A phenylalanine on a helix sits amid the hydrophobic residues of this site on the dATP triphosphohydrolase of Acinetobacter phage SH-Ab 15497, with lysines and an arginine around the rim.

Target sequence: MDKLNIRDILRAQDVTRWQIVRTKKQSVAEHTFAVQAVLMRLVPLLISTYTAPMKVGFEERLLCECIMGAFWHDIPEVITGDIASPVKRLIRDGGDITPLDDLEKKVDPAFIKCYTAAKPLTLAIIKCADLMEMVYHLNEYGDQRANSHSWRVQHGINNAFHEHIHNCSENFPAFKWDVAHGLLIEMLDPSQETDIDSIVNGI

Starting minibinder, 65 residues: SNIDAEAIADPFLVVRDAYVKENGKEANLRNLLKSYLILIEMDSISEDDVEEILDYAREYLKERQ

This is the structural model for those sequences.
Amino acid sequence: MDKLNIRDILRAQDVTRWQIVRTKKQSVAEHTFAVQAVLMRLVPLLISTYTAPMKVGFEERLLCECIMGAFWHDIPEVITGDIASPVKRLIRDGGDITPLDDLEKKVDPAFIKCYTAAKPLTLAIIKCADLMEMVYHLNEYGDQRANSHSWRVQHGINNAFHEHIHNCSENFPAFKWDVAHGLLIEMLDPSQETDIDSIVNGI
Amino acid sequence: SNIDAEAIADPFLVVRDAYVKENGKEANLRNLLKSYLILIEMDSISEDDVEEILDYAREYLKERQ
């Protein structure tokens, strides 16, 4: 299995998301960076909720695995394009998604190594950050009128986020997963943005 | 097995006690143990070994009564 050429990886800047949703278009590269930014905050927050012993260096290794997994998780889309989730669900439920899954695994061995074969906790954290980024994007750029199409999509993803947090709390009870909800609230609050004058003046 | 299950069960009980203190309720003990094994990077052990550790942990909890 050959690696993708670096030029093909760079085309993540050209693959657009949200093709069927009334919101600002977003590249795979933009989405990936945003997910990684969320992970840079989320992983330390989750670890901070655990007060019992852990292996030295575990937080750093977990963050590294999350960042690498997030980088690769959508890279196959430089080959497949962005395929809307409802279409994938239809094929999976009523047909056979195996040809698409097999194609994605052939794109680059790093997709398997860093993402599909990642540990359950790593995948749970990446999925958490992925859902958070999607809620953020639609909140910032989607039509906020009640029952508009993007409003319905946003609320569906928000419900999926809370369901995922609940499942994580059951499967990985060593952490307090409520911190992810707190971080999402912060992400959705524009008054949280830093006043650049406070940085410049040392306050 | 090649695992000292009793030696793992002792520090795991510290994790379980911390959970109960913080949350005011019992954890799903298996899920909590598996979370702990991830945190100490011992998550590749067999399900039989997990059960052996749980058996020790359950025995120790009974003895506290």

That residue is the target's Phe58. From the binder's second helix, Ile38 meets it along with target Leu121 and Phe172, while Leu39 meets it along with target Tyr50, Met54 and Phe175. Binder Asn31, Leu32 and Ser35 follow the target stretch from Glu170 to Ala174, and binder Glu22, Glu41 and Asp43 pair with target Lys176, Arg61 and Lys119, respectively. Every structure here, and every gain, loss or tie, is computed rather than measured.

The first mutant, E22A/L32A/L39P, is predicted to be harmless. The alanines give up the salt bridge to target Lys176 and most of the packing against Pro173 and Ala174, while Pro39 keeps the leucine's partners. New contacts, including a hydrogen bond from binder Ser35 to the target's Ala174 backbone, may compensate. The starting design remains the current lead.

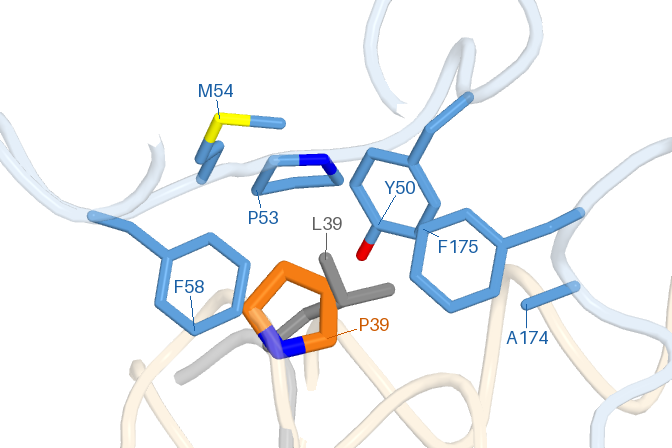
L39P near target Tyr50, Met54 and Phe58, with the old side chain gray, the new one orange and target residues blue. Throughout, dashed lines are the polar contacts of just the one model drawn; the text counts only contacts that most of the models share.

V15E/Y36F/I38Y is predicted to be very harmful. No reliable pose emerges, so only the old contacts offer clues. Glutamate puts a charge where valine rests against target Ala52, and tyrosine may be too bulky for the isoleucine's place beside target Phe58.

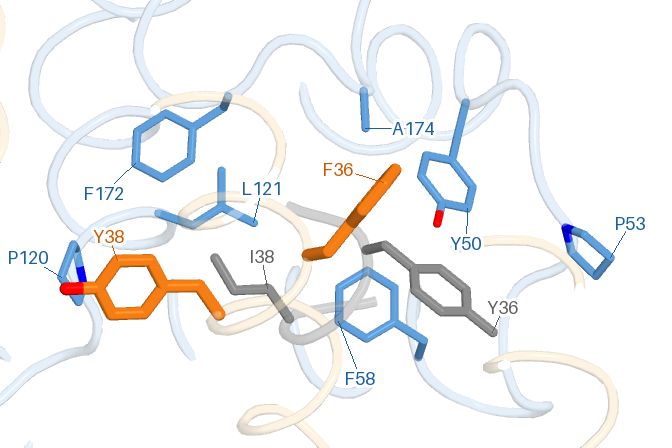
I38Y and Y36F with target Tyr50, Phe58, Leu121 and Phe172.

For I40Q/E41D/R58N, the predicted effect is harmful. Binder Gln40 gains a hydrogen bond to the target's Pro53 backbone, and the shorter Asp41 keeps the salt bridge to target Arg61 but leaves Phe58. Binder position 58 has no lasting contact either way, and the blame cannot be assigned to one substitution.

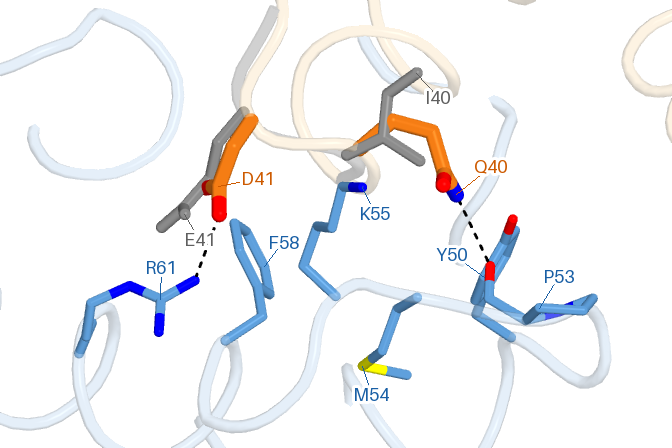
E41D and I40Q with target Pro53, Lys55, Phe58 and Arg61.

N23R/L32A/K34Y/L39A is predicted to do great harm, leaving the binder's placement uncertain. An alanine at 39 probably underfills the hydrophobic pocket lined by target Tyr50, Met54, Phe58 and Phe175, while L32A trims a second packing side chain.

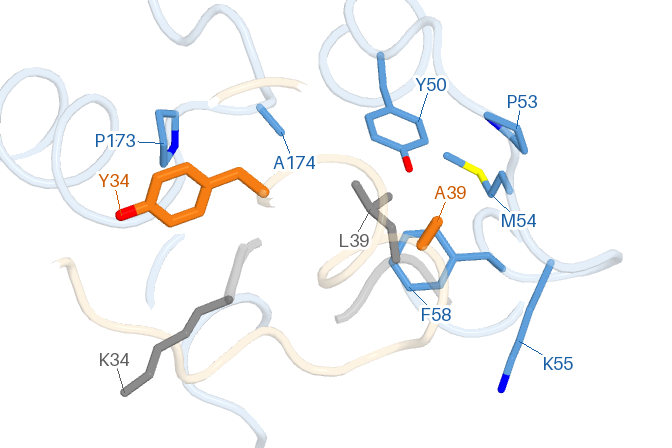
L39A and K34Y with target Tyr50, Met54, Phe58 and Pro173.

The mutant V15F/S35D/Y36F/E41G is also predicted to be very harmful, and yields no dependable complex. Glycine removes the side chain that pairs with target Arg61, and phenylalanine at 15 may crowd target Ala52. Either could mask the effects of the other substitutions.

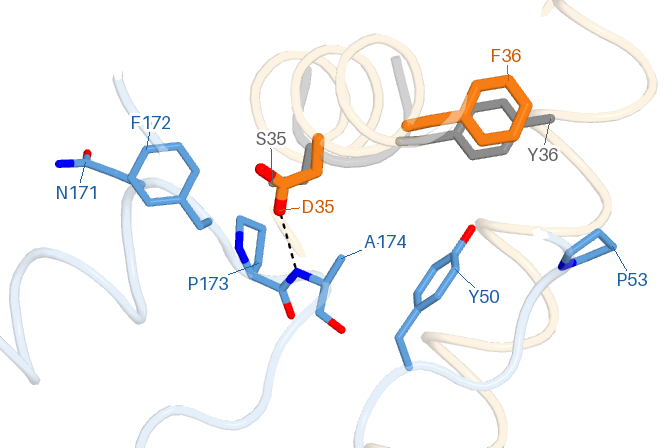
S35D and Y36F with target Tyr50, Phe172, Pro173 and Ala174.

L39Y/E41Y/D43E comes out as strongly harmful in the prediction. Without a trustworthy pose the cause is conjecture, but one tyrosine may overfill the pocket that holds binder Leu39, and the other removes the charge facing target Arg61.

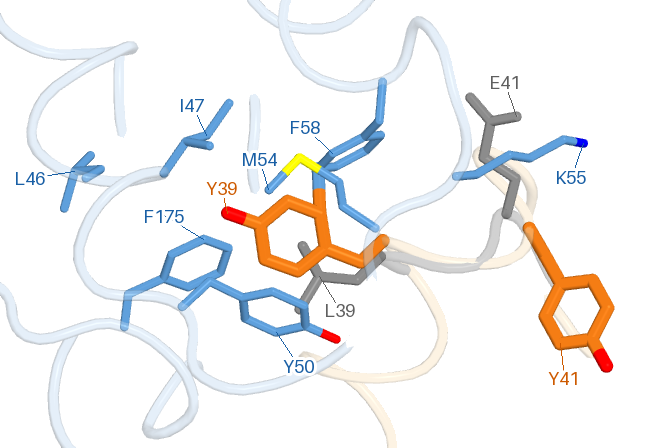
L39Y and E41Y with target Tyr50, Met54, Lys55 and Phe58.

I38L/L39M is predicted to be very harmful. Both side chains stay hydrophobic and similar in size, yet the binder no longer settles convincingly on the target. The old contacts, which converge on target Phe58, do not explain so large a loss.

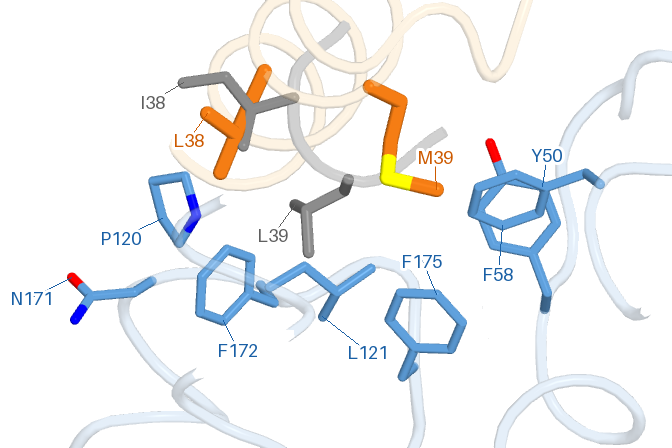
L39M and I38L with target Tyr50, Phe58 and Leu121, the old binder overlaid on the new pose.

With N23D/I38W/L39I/I40Y, the prediction is again very harmful, and the binding geometry is unresolved. Tryptophan may be too large for the space by target Phe58 and Leu121, and isoleucine's early branch may fit the neighbouring pocket poorly.

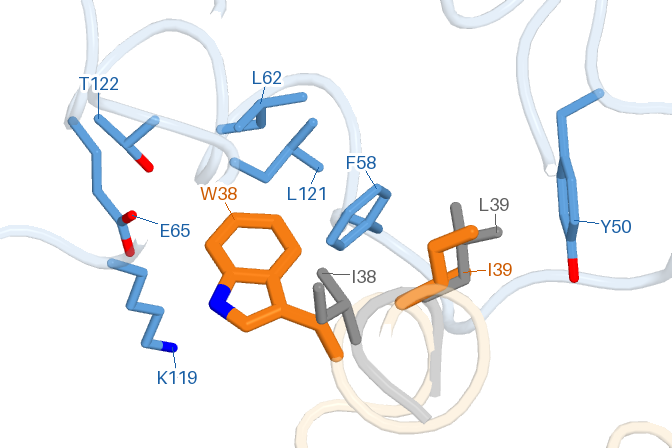
L39I and I38W with target Tyr50, Phe58, Lys119 and Leu121.

L32A/I40R/I45L is predicted to be severely harmful and gives no credible pose. Because the first mutant tolerates L32A, suspicion leans toward its companions. Arg40 brings positive charge near target Lys55, while binder position 45, which has no lasting target contact, could matter to the fold.

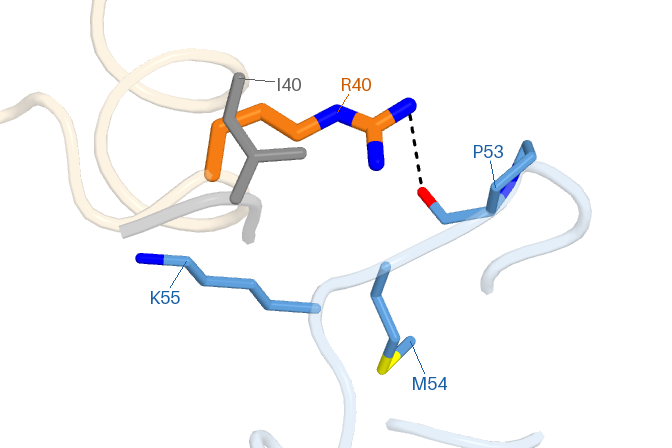
I40R with target Pro53, Met54 and Lys55.

The prediction for L32W/I40V/E41F is very harmful too, with no well-defined docking. Tryptophan may not fit against target Pro173 and Ala174, and phenylalanine cannot form the salt bridge to target Arg61. Each mutant that removes the acid at 41 fares badly, though always with other changes present.

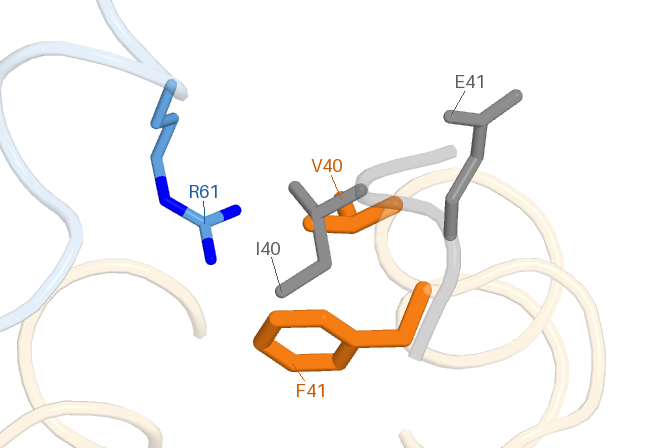
E41F and I40V with target Arg61, the old binder overlaid on the new pose.

K25H/S35D/L39M/E41D is predicted to be helpful and becomes the current lead. Where serine only rests against target Ala174, Asp35 also hydrogen bonds to that residue's backbone and touches target Phe172. A carboxylate is a good partner for an exposed backbone amide, making this a plausible source of the gain. Met39 keeps the leucine's pocket contacts and its backbone hydrogen bond with target Lys55, and Asp41 holds target Arg61 while releasing Phe58. His25 stays off the interface. Elsewhere, binder Ala27 reaches target Pro173 and binder Ile38 loses target Phe172. S35D, L39M and E41D all appear in earlier losing mutants, so a poor combination does not condemn its members.

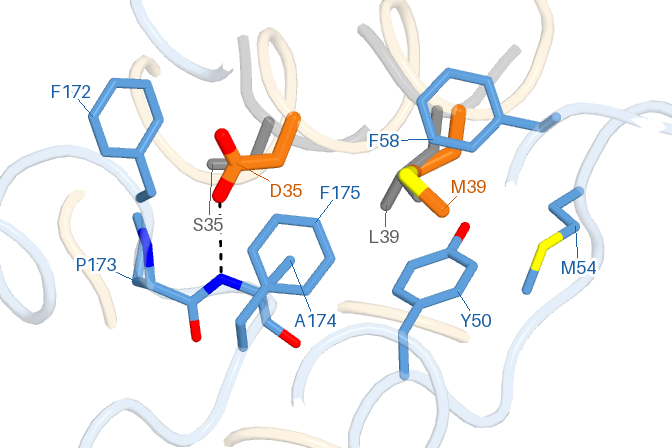
L39M and S35D with target Tyr50, Phe58, Phe172 and Ala174.

Against this new lead, M39L/D41E/Y60K is predicted to be harmful. Leu39 has the same partners as methionine, Glu41 regains target Phe58, and Lys60 makes no lasting contact. Binder Ala27 loses target Pro173, but Asn23 gains a hydrogen bond to target Lys176. These contacts explain little, although the result hints that Met39, Asp41 or both suit this background.

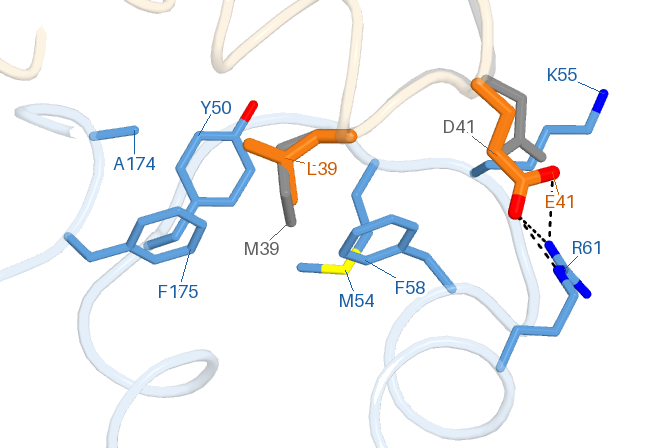
M39L and D41E with target Met54, Lys55, Phe58 and Arg61.

V15A/N23R/D35S/D43E is predicted to be highly harmful. Ser35 loses the hydrogen bond to target Ala174, Glu43 touches target Lys119 without the former salt bridge, and Ala15 only grazes target Ala52. Arg23 gains hydrogen bonds to the target backbone at Pro173 and Phe175, but its charge lies close to Lys176. The losses and that repulsion probably outweigh the new bonds.

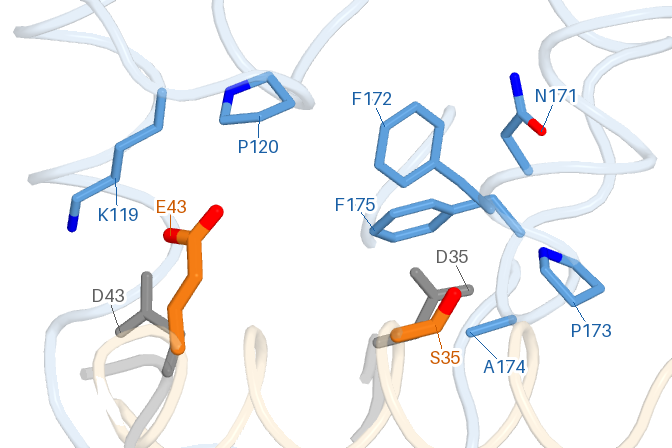
D35S and D43E with target Lys119, Phe172 and Ala174.

I38L/Y60K has a helpful predicted effect, and both substitutions pass into the current lead. In the preceding lead Ile38 lies against target Phe58, whereas Leu38 spans Phe58 and Leu121. Since binder Lys60 stays clear of the target, better hydrophobic packing is the likelier cause. The pairing of Leu38 with Met39 does very poorly in the starting design, so its value seems to depend on its neighbours, perhaps Asp35 or Asp41.

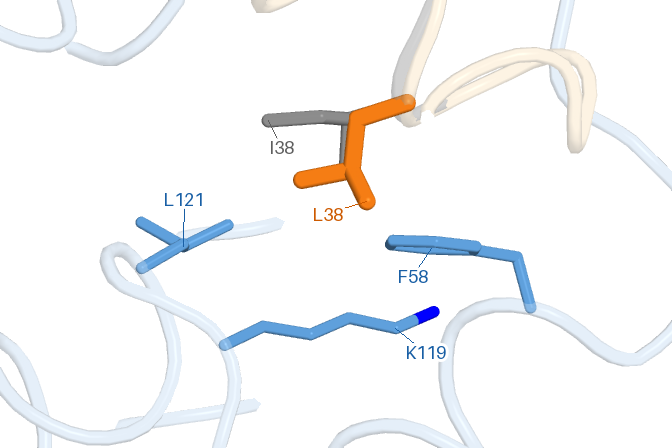
I38L with target Phe58, Lys119 and Leu121.

Y19D/L38W is predicted to be very harmful, and the binder cannot be placed with confidence. Aspartate removes the ring that leans on target Pro173. As in the other mutants with an aromatic residue at 38, crowding around target Phe58 and Leu121 is also plausible.

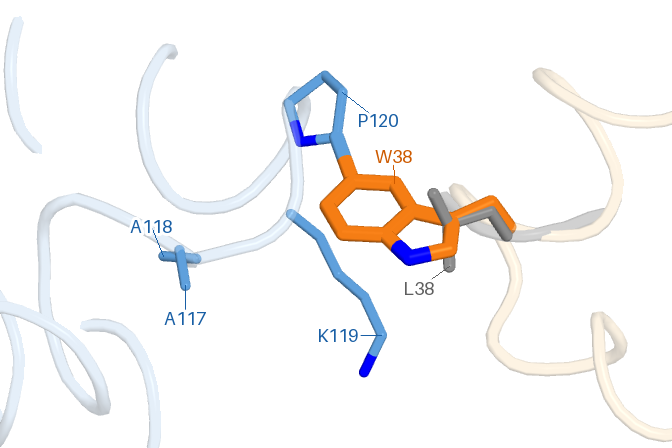
L38W with target Ala117, Ala118, Lys119 and Pro120, the old binder overlaid on the new pose.

P11E/E52D/E59Q is predicted to be slightly helpful and becomes the current lead. None of these positions engages the target steadily before or after, so the contacts offer no explanation. Replacing proline might steady the binder's first helix.

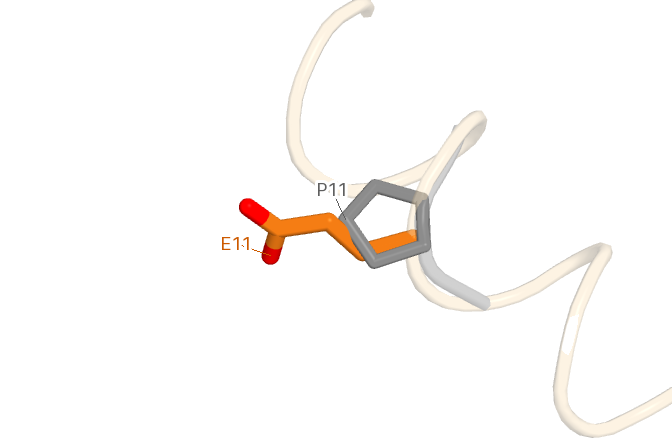
P11E, with no target residue near enough to be drawn.

N31P/M39L/I40V/A57V is predicted to be harmless but brings no gain, so the current lead stands. Pro31 keeps target Pro173 while losing Asn171 and the hydrogen bond to the Glu170 backbone, which suggests that bond is dispensable. Leu39 fills the usual pocket, Val40 still only brushes the target, and Val57 stays away. New contacts from binder Asn23 to target Lys176 and from binder Leu38 to target Lys119 may offset the losses.

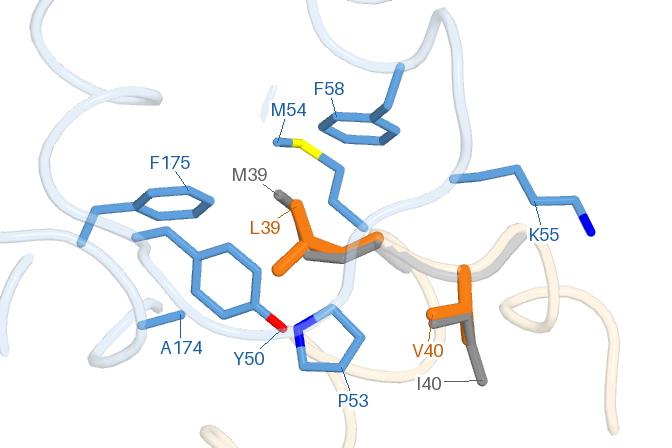
M39L and I40V with target Tyr50, Pro53, Lys55 and Phe58.

For D35S/M39L/D41E/Q59E, the predicted effect is very harmful. Ser35 still touches target Phe172 and Ala174 but lacks the backbone hydrogen bond. Glu41 regains target Phe58, while binder Leu38 shifts from target Phe58 and Leu121 to Phe172. Leu39 keeps the pocket contacts, and Glu59 has none that last. Both mutants carrying D35S fall far, which points to Asp35 as an anchor without isolating it.

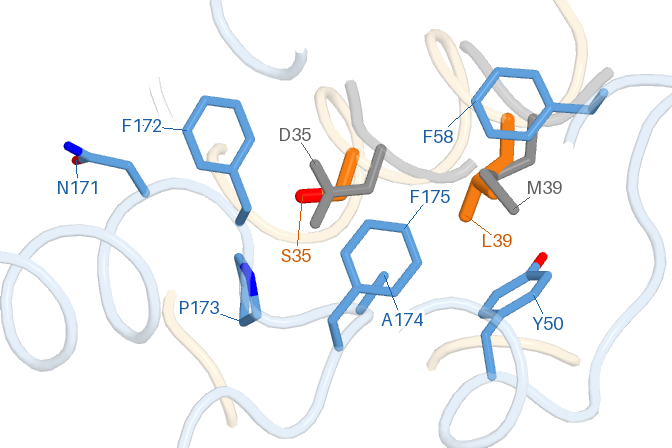
M39L and D35S with target Tyr50, Phe58, Phe172 and Ala174.

The best design overall carries P11E/K25H/S35D/I38L/L39M/E41D/E52D/E59Q/Y60K. It is predicted to be far better than the start, and its interface is modelled with confidence.

Final sequence: SNIDAEAIADEFLVVRDAYVKENGHEANLRNLLKDYLLMIDMDSISEDDVEDILDYARQKLKERQ

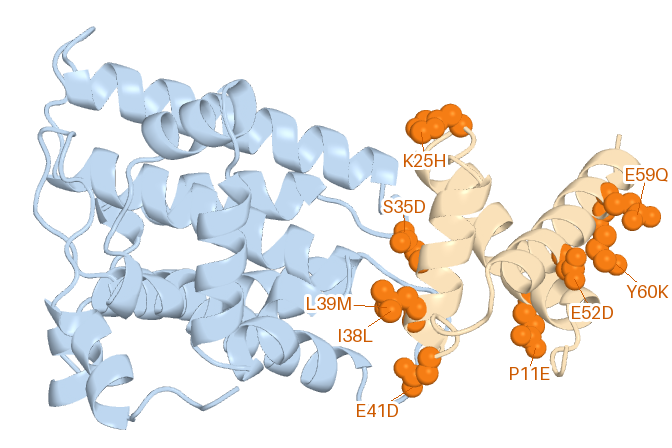
The whole final complex, with the target pale blue, the binder pale orange and side chains that differ from the start as orange spheres.

The predictions favor a binder that covers target Phe58 with medium-sized, nonaromatic hydrophobic side chains. Leucine at 38 bridges to target Leu121, and methionine at 39 occupies the pocket of target Tyr50, Met54 and Phe175, where leucine and even proline are tolerated in some combinations. Around this core they favor short acids: Asp35 for the target's Ala174 backbone, Asp41 for its Arg61 and Asp43 for its Lys119. Binder Val15 and Tyr19 add packing on target Ala52 and Pro173 and seem worth keeping, whereas the contacts of binder Glu22, Asn31 and Leu32 appear more negotiable.

The predictions disfavor combinations with an aromatic residue at 38, alanine or tyrosine at 39, no acid at 41, or a return to serine at 35. Because the substitutions come in groups, these preferences are inferences, and the Leu38 and Met39 core is favored only in designs that also carry Asp35 and Asp41.